The surface that this binder covered on its target, a bacterial NIPSNAP domain-containing protein, was part helix and part strand, with aromatic and aliphatic side chains lying among charged ones. The binder was a minibinder of 73 residues. Nothing here was measured: every structure and every outcome is a computed prediction.

Target sequence: MIYELREYTAVPGRMAAMVKRFNEESLRLFKKHGMEVVFLSLTTFGRDTVNELVYVLKFDSEQDLATKWQAFYADPEWHTVRDESEVDGPLVVSVGRRVLSPDAFNIS

Starting binder: HRVVQGITQVGDTVFIEAGDDEAVLDDEEARELAAEAGLSDDDVDAVFAAKGDNDDPRARRVAQRVFDVYESR

Structure prediction before any mutation:
Amino acid sequence: MIYELREYTAVPGRMAAMVKRFNEESLRLFKKHGMEVVFLSLTTFGRDTVNELVYVLKFDSEQDLATKWQAFYADPEWHTVRDESEVDGPLVVSVGRRVLSPDAFNIS
Amino acid sequence: HRVVQGITQVGDTVFIEAGDDEAVLDDEEARELAAEAGLSDDDVDAVFAAKGDNDDPRARRVAQRVFDVYESR
């Protein structure tokens, strides 16, 4: 079992549109592709915190992560959602990614 | 035409990240796209050797050209 931490930086002025896309489309598409969302939040305070959305996905393995993301990005429904959300320009400047293992820890 | 913003490697899979899009490639797929872009196997080796080091300028240049071919298909 592994986690993937994702840090999206929104284009200035586009965070509301990014949040809308997550709520209306992205969360549903994650469910469609069996991608469990463990955590989803906006960064409100901290160093370098402007226009940042952070979320964590849970996967069974690195292969599960790769297979599900490949299916997600190949999905024509995602292409439609992405293209429609970006009619007025891109929403995302950059995406940070970290794959995390909890295996060293005994959290109850 | 999207600009590559990052490279992540998970096991034998490379993710070439361009905003809200990404190419998800194994070794064979990466070499096929690189060959179409006129790149060598040594160029692809640089991407995998970087292990997702986004500050490696060679890996970034190669990833951009591979992604451009991927996107054109």

Each step made one or more replacements in the incumbent, the best binder so far, and was judged against it.

The first step was E22→I, in the binder's third strand, where the glutamate lay against target Y73 and formed a salt bridge with target R97. Carrying it, the binder was predicted to bind far worse than the incumbent. No reliable bound arrangement emerged, so the loss of the charge pair is only a likely cause.

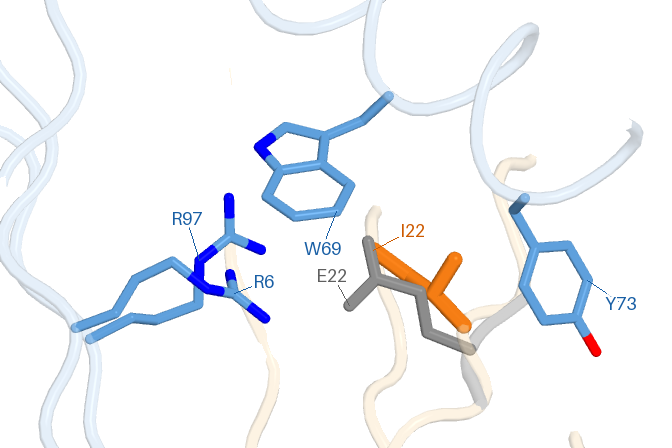
E22→I, with the old side chain in gray, the new one in orange, and target R6, W69, Y73 and R97 in blue. In every panel, a dashed line is a polar contact in that particular model; only those that persist from model to model count as bonds in the text.

E22→H replaced the same glutamate with a polar ring. Once it was made, the modelled interaction was severely undermined. The binder again could not be placed with confidence; histidine, being mostly uncharged, is probably a poor substitute for an acid beside an arginine.

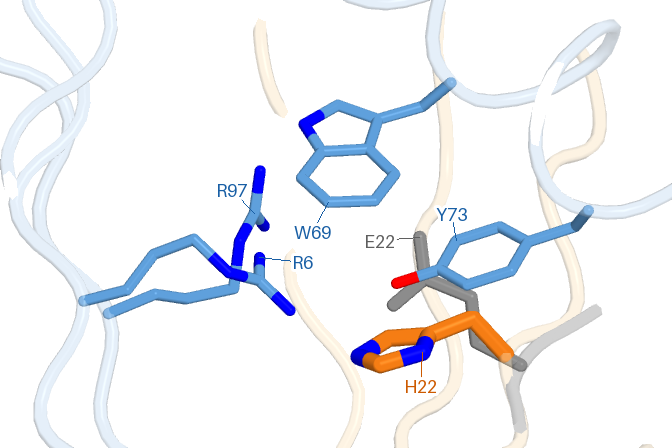
E22→H among target R6, W69, Y73 and R97.

V24→L lengthened a third-strand side chain that rested on target W69 and Q70. The prediction was for much weaker binding. No trustworthy complex showed why, though leucine may need more room than the target helix left.

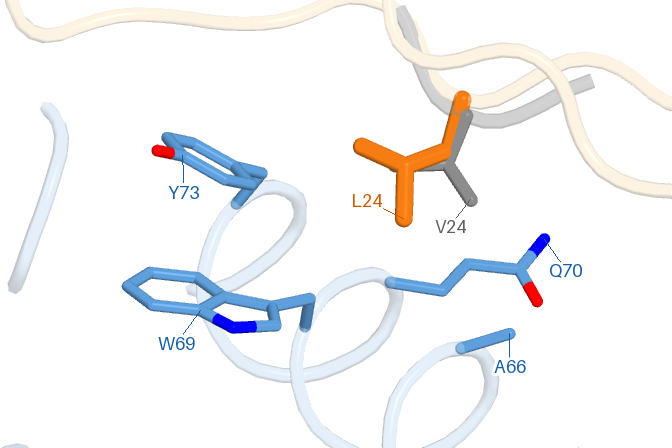
V24→L beside target A66, W69, Q70 and Y73.

T13→V, in the second strand, exchanged a hydroxyl for a methyl on a residue touching target A66. The computed effect was about neutral, and the incumbent stayed. Valine touched the same alanine, suggesting that the hydroxyl had contributed little.

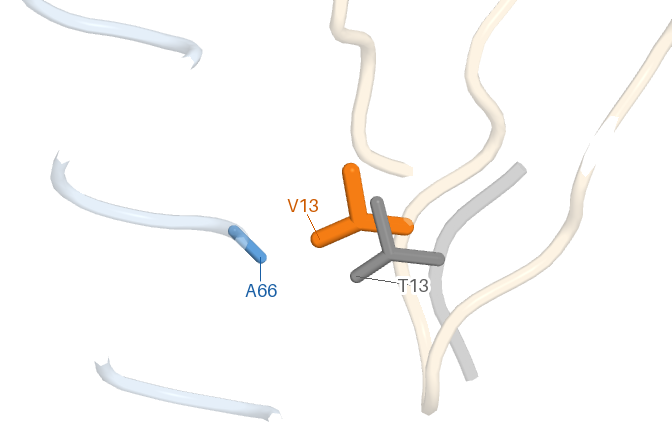
T13→V next to target A66.

G19→A added a methyl to a loop glycine that only grazed target V92 and V95. With it, the binder improved in predicted binding and became the incumbent. Alanine settled against target V92, plausibly adding nonpolar contact while making the loop less flexible.

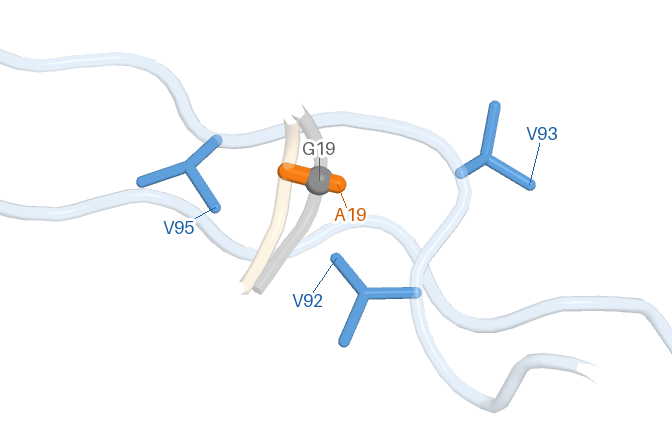
G19→A with target V92, V93 and V95.

F15→Q replaced a second-strand ring nestled among target L65, A66, W69 and R97. After this change, the predicted interaction was badly undermined. The complex could not be modelled confidently, but a polar amide presumably suited this largely greasy patch poorly.

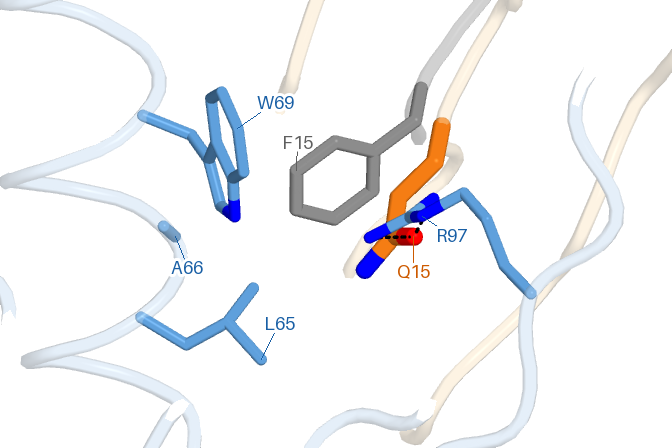
F15→Q among target L65, A66, W69 and R97.

The next step combined G11→H and D20→M, both in loops. The glycine brushed target E62, while the aspartate paired with target R21, made a backbone hydrogen bond to target W78, and lay against target W78, R82 and V92, near the like charge of target E86. Binding was predicted to be greatly weakened. No dependable structure resulted, and although the missing salt bridge is a suspect, either replacement could have been responsible.

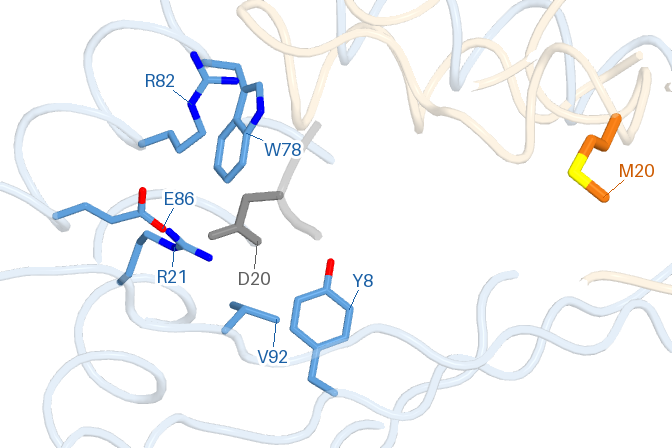
D20→M laid onto the earlier design's pose, with target Y8, R21, W78, R82, E86 and V92.

F15→M offered a flexible, nonpolar substitute for the ring lying on target L65, A66, W69 and R97. Its effect on modelled binding was negative. Methionine kept these contacts except target A66, and binder E17 gained packing against target R97. Since it cost less than glutamine had, nonpolar character probably mattered here, with the broad ring fitting best.

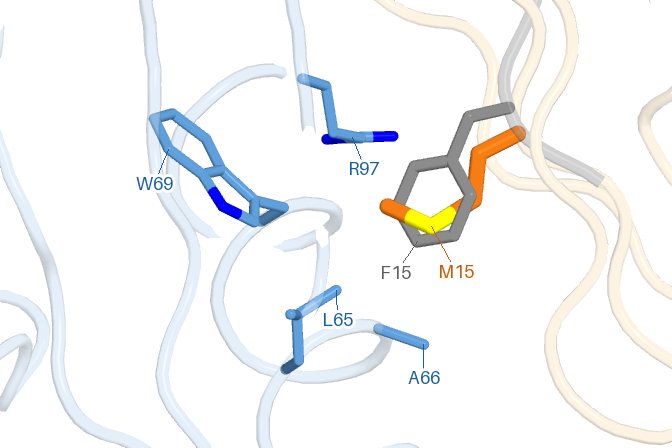
F15→M facing target L65, A66, W69 and R97.

A19→P and E22→F together changed the alanine on target V92 and the glutamate that met target Y73 and R97. Carrying both, the binder was heavily impaired in predicted binding. Its placement was uncertain, and the earlier results at binder position 22 suggest that removing the acid could have been enough.

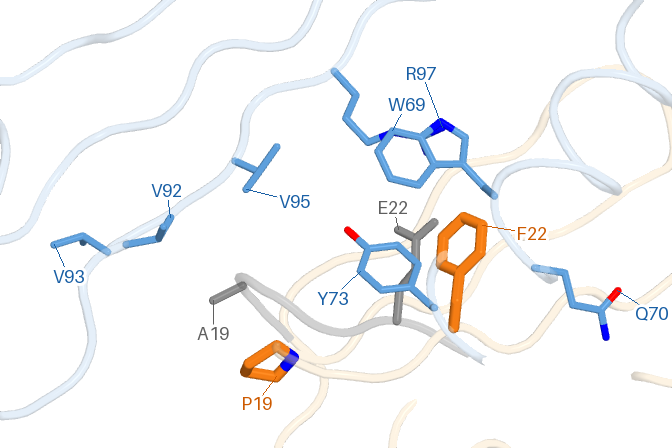
E22→F and A19→P with target W69, Q70, Y73, V92, V93, V95 and R97.

V24→L was then tried in the current incumbent, whose valine touched target A66, W69 and Q70 and made a backbone hydrogen bond to the last of these. Once it was made, the computed interaction was sharply undermined. Again no convincing complex formed, consistent with a site that preferred the shorter valine, a residue also well suited to strands.

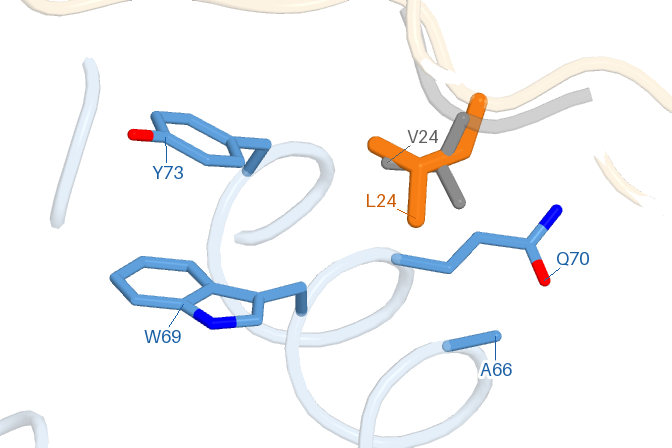
V24→L near target A66, W69, Q70 and Y73.

T13→Y came with S40→D; the threonine sat on target A66, while the serine, in a loop, had no lasting contact with the target. The prediction was for improved binding, and both were carried forward. Tyrosine still lay on target A66, and the aspartate found no steady partner. The larger ring may have covered the target helix better, but neither replacement was tested alone.

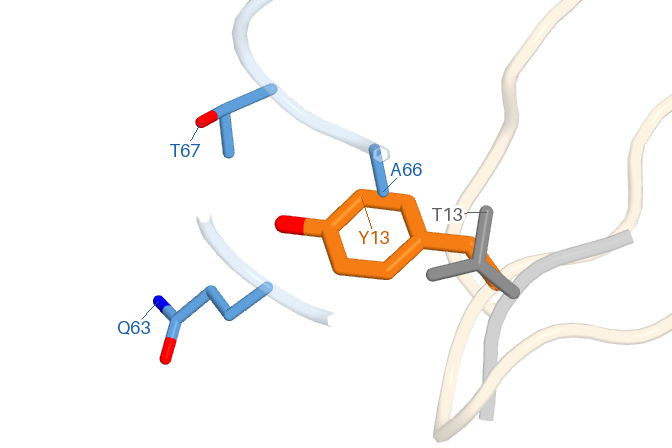
T13→Y beside target Q63, A66 and T67.

D27→R reversed a charge in the binder's first helix, at a position with no stable target contact. The predicted effect was positive, making this variant the incumbent. Arginine made no persistent contact either, and binder D20 lost its packing on target W78, so the contacts did not explain the gain.

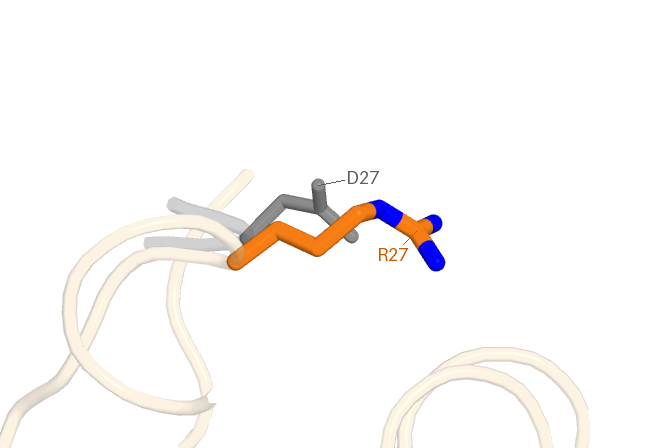
D27→R, with no target residue close enough to be drawn.

A19→E replaced an alanine that by now only skimmed target V92, V93, S94 and V95. With glutamate there, the binder was expected to bind less well than the incumbent. The new side chain lightly touched target V92, V93 and V95, perhaps leaving its charge unpaired beside nonpolar groups.

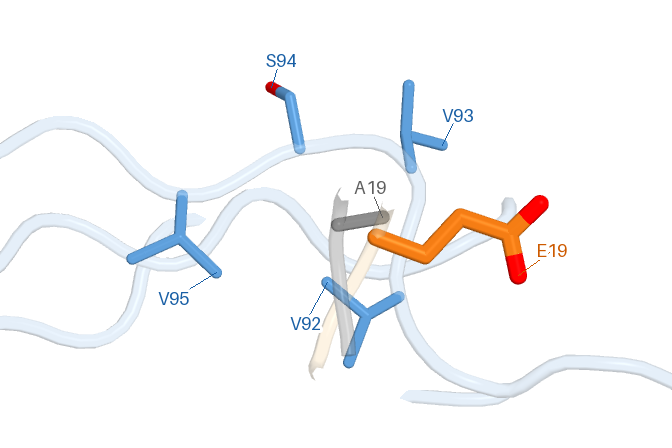
A19→E along target V92, V93, S94 and V95.

V10→H altered a first-strand valine that leaned on target E62. Once histidine was in place, the modelled interaction was greatly undermined. Without a reliable structure, a poor fit of the bulkier, more polar ring remains a guess.

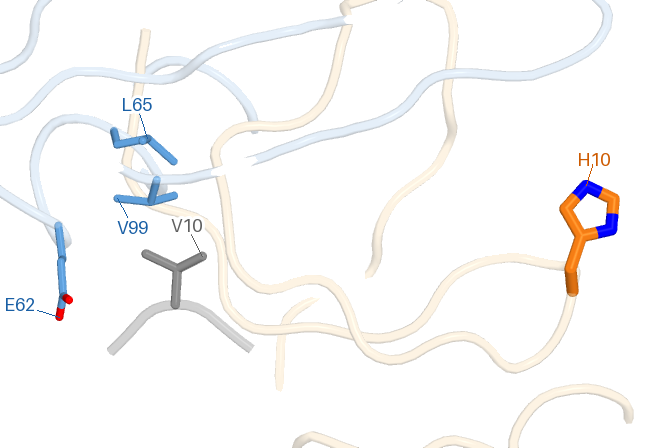
V10→H laid onto the earlier design's pose, with target E62, L65 and V99.

A19→P, this time alone, changed the alanine lying loosely along target V92 to V95. Predicted binding was essentially unchanged, and alanine was retained. Proline rested on target V92 and V93, so either compact, nonpolar residue seemed acceptable. This also pointed to E22→F as the likelier cause of the earlier pair's decline.

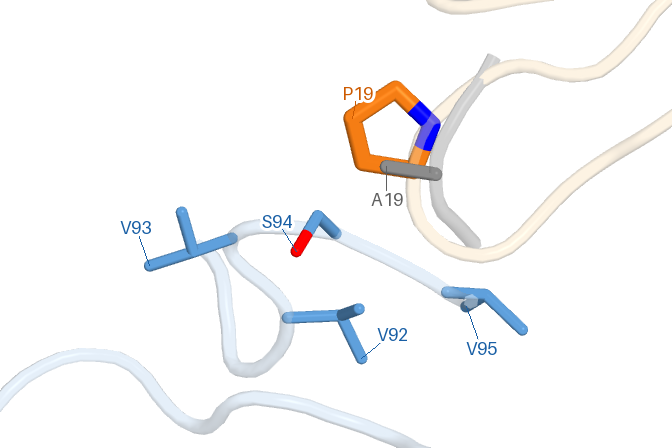
A19→P along target V92, V93, S94 and V95.

R2→L was paired with E22→H. The loop arginine formed a salt bridge with target E86 while close to the like-charged target R82; the glutamate now bridged to target R6 and R97 and touched target Y73. The joint effect on computed binding was strongly negative. Leucine made no steady contact, and histidine lay on target Y73 and V95 without a salt bridge. Binder T8 gained a hydrogen bond to target R97 and binder V24 reached target Y73, but these apparently could not make up for the lost charge pairs.

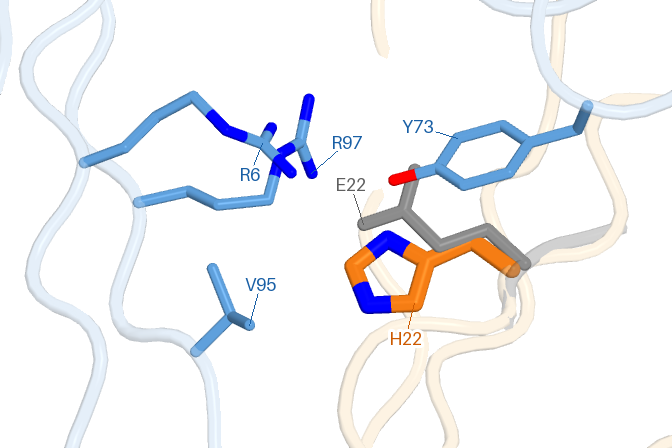
E22→H with target R6, Y73, V95 and R97.

V10→S put a small polar residue in place of the valine on target E62. Carrying it, the binder was severely impaired in predicted binding. Serine scarcely reached that glutamate, and binder F15 lost contact with target W69. Taken with the histidine result, this suggests that valine's nonpolar, branched shape helped seat the neighbouring strand as well as its own.

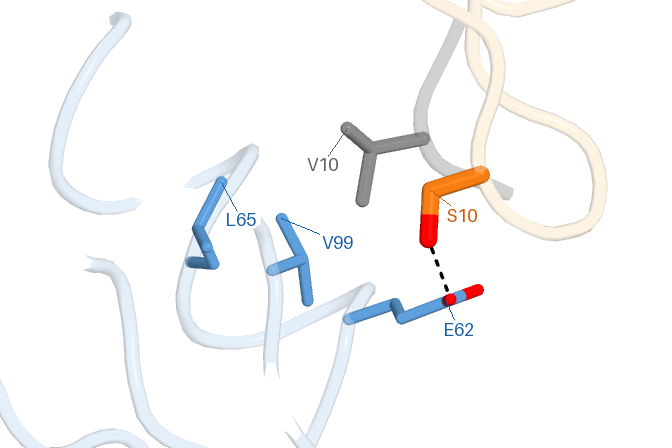
V10→S beside target E62, L65 and V99.

E17→F and Y70→F changed a second-strand glutamate paired with target R97 and a third-helix tyrosine that just brushed target Y73. Once both were made, the predicted interaction was much weaker. Binder F17 lay against target R97 without a salt bridge, and binder F70 remained marginal. Packing was also lost between binder Q5 and target S94, and between binder F15 and target R97. Removing the acid was the likelier cause, though it was not isolated.

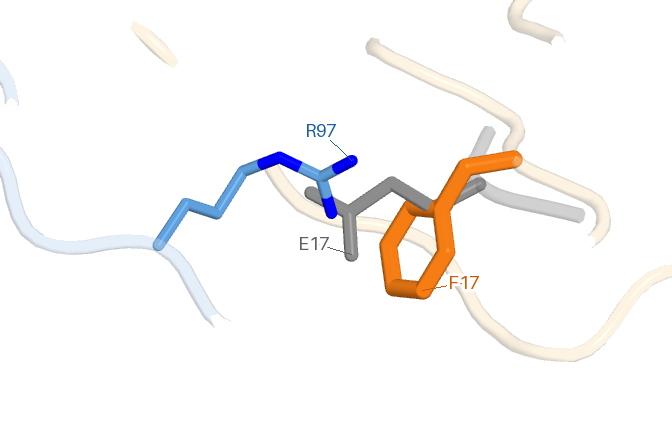
E17→F next to target R97.

E22→P replaced the glutamate that paired with target R6 and R97 and rested on target Y73. The prediction was for weakened binding. Proline kept only the contact with target Y73. Elsewhere, binder V10 reached target V99 and binder D20 and D21 engaged target W78, but binder R2 lost its bridge to target E86 and binder V24 left target A66 and W69. The missing charge probably mattered again, although the contacts did not show why proline cost less than the other substitutes.

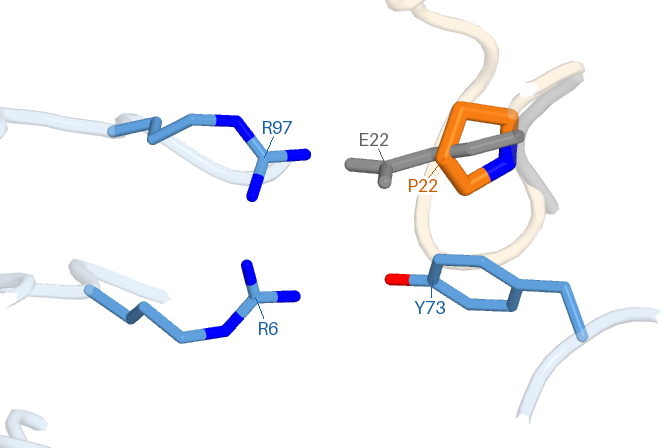
E22→P with target R6, Y73 and R97.

The best design overall carried G19→A, T13→Y, D27→R and S40→D. It ranked far above the start in predicted binding, and its interface was modelled with confidence.

Final binder: HRVVQGITQVGDYVFIEAADDEAVLDREEARELAAEAGLDDDDVDAVFAAKGDNDDPRARRVAQRVFDVYESR

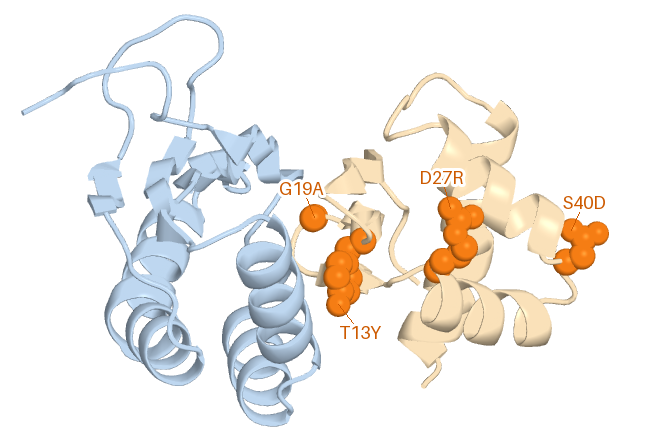
The whole final complex, with the target in pale blue, the binder in pale orange, and the side chains that differ from the start as orange spheres.

Against this target, the predictions favor acidic side chains facing the arginines, alongside closely fitted nonpolar packing. The clearest case for an acid was binder E22, paired with target R6 and R97, since every variant lacking it fared worse. Binder E17 and D20, paired with target R97 and R21 respectively, also appear worth keeping, though they were changed only alongside other residues. For packing, the models favor phenylalanine at binder position 15, against target L65, A66, W69 and R97, and valines at binder positions 10 and 24.

Binder position 19 is best given a compact nonpolar residue, alanine or proline, near target V92. Tyrosine at binder position 13 is favored in company with aspartate at 40, and arginine at 27 is favored for reasons the contacts left open. The predictions argue against removing the binder's interface acids, placing polar residues at its positions 10 or 15, lengthening 24 to leucine, or putting glutamate at 19.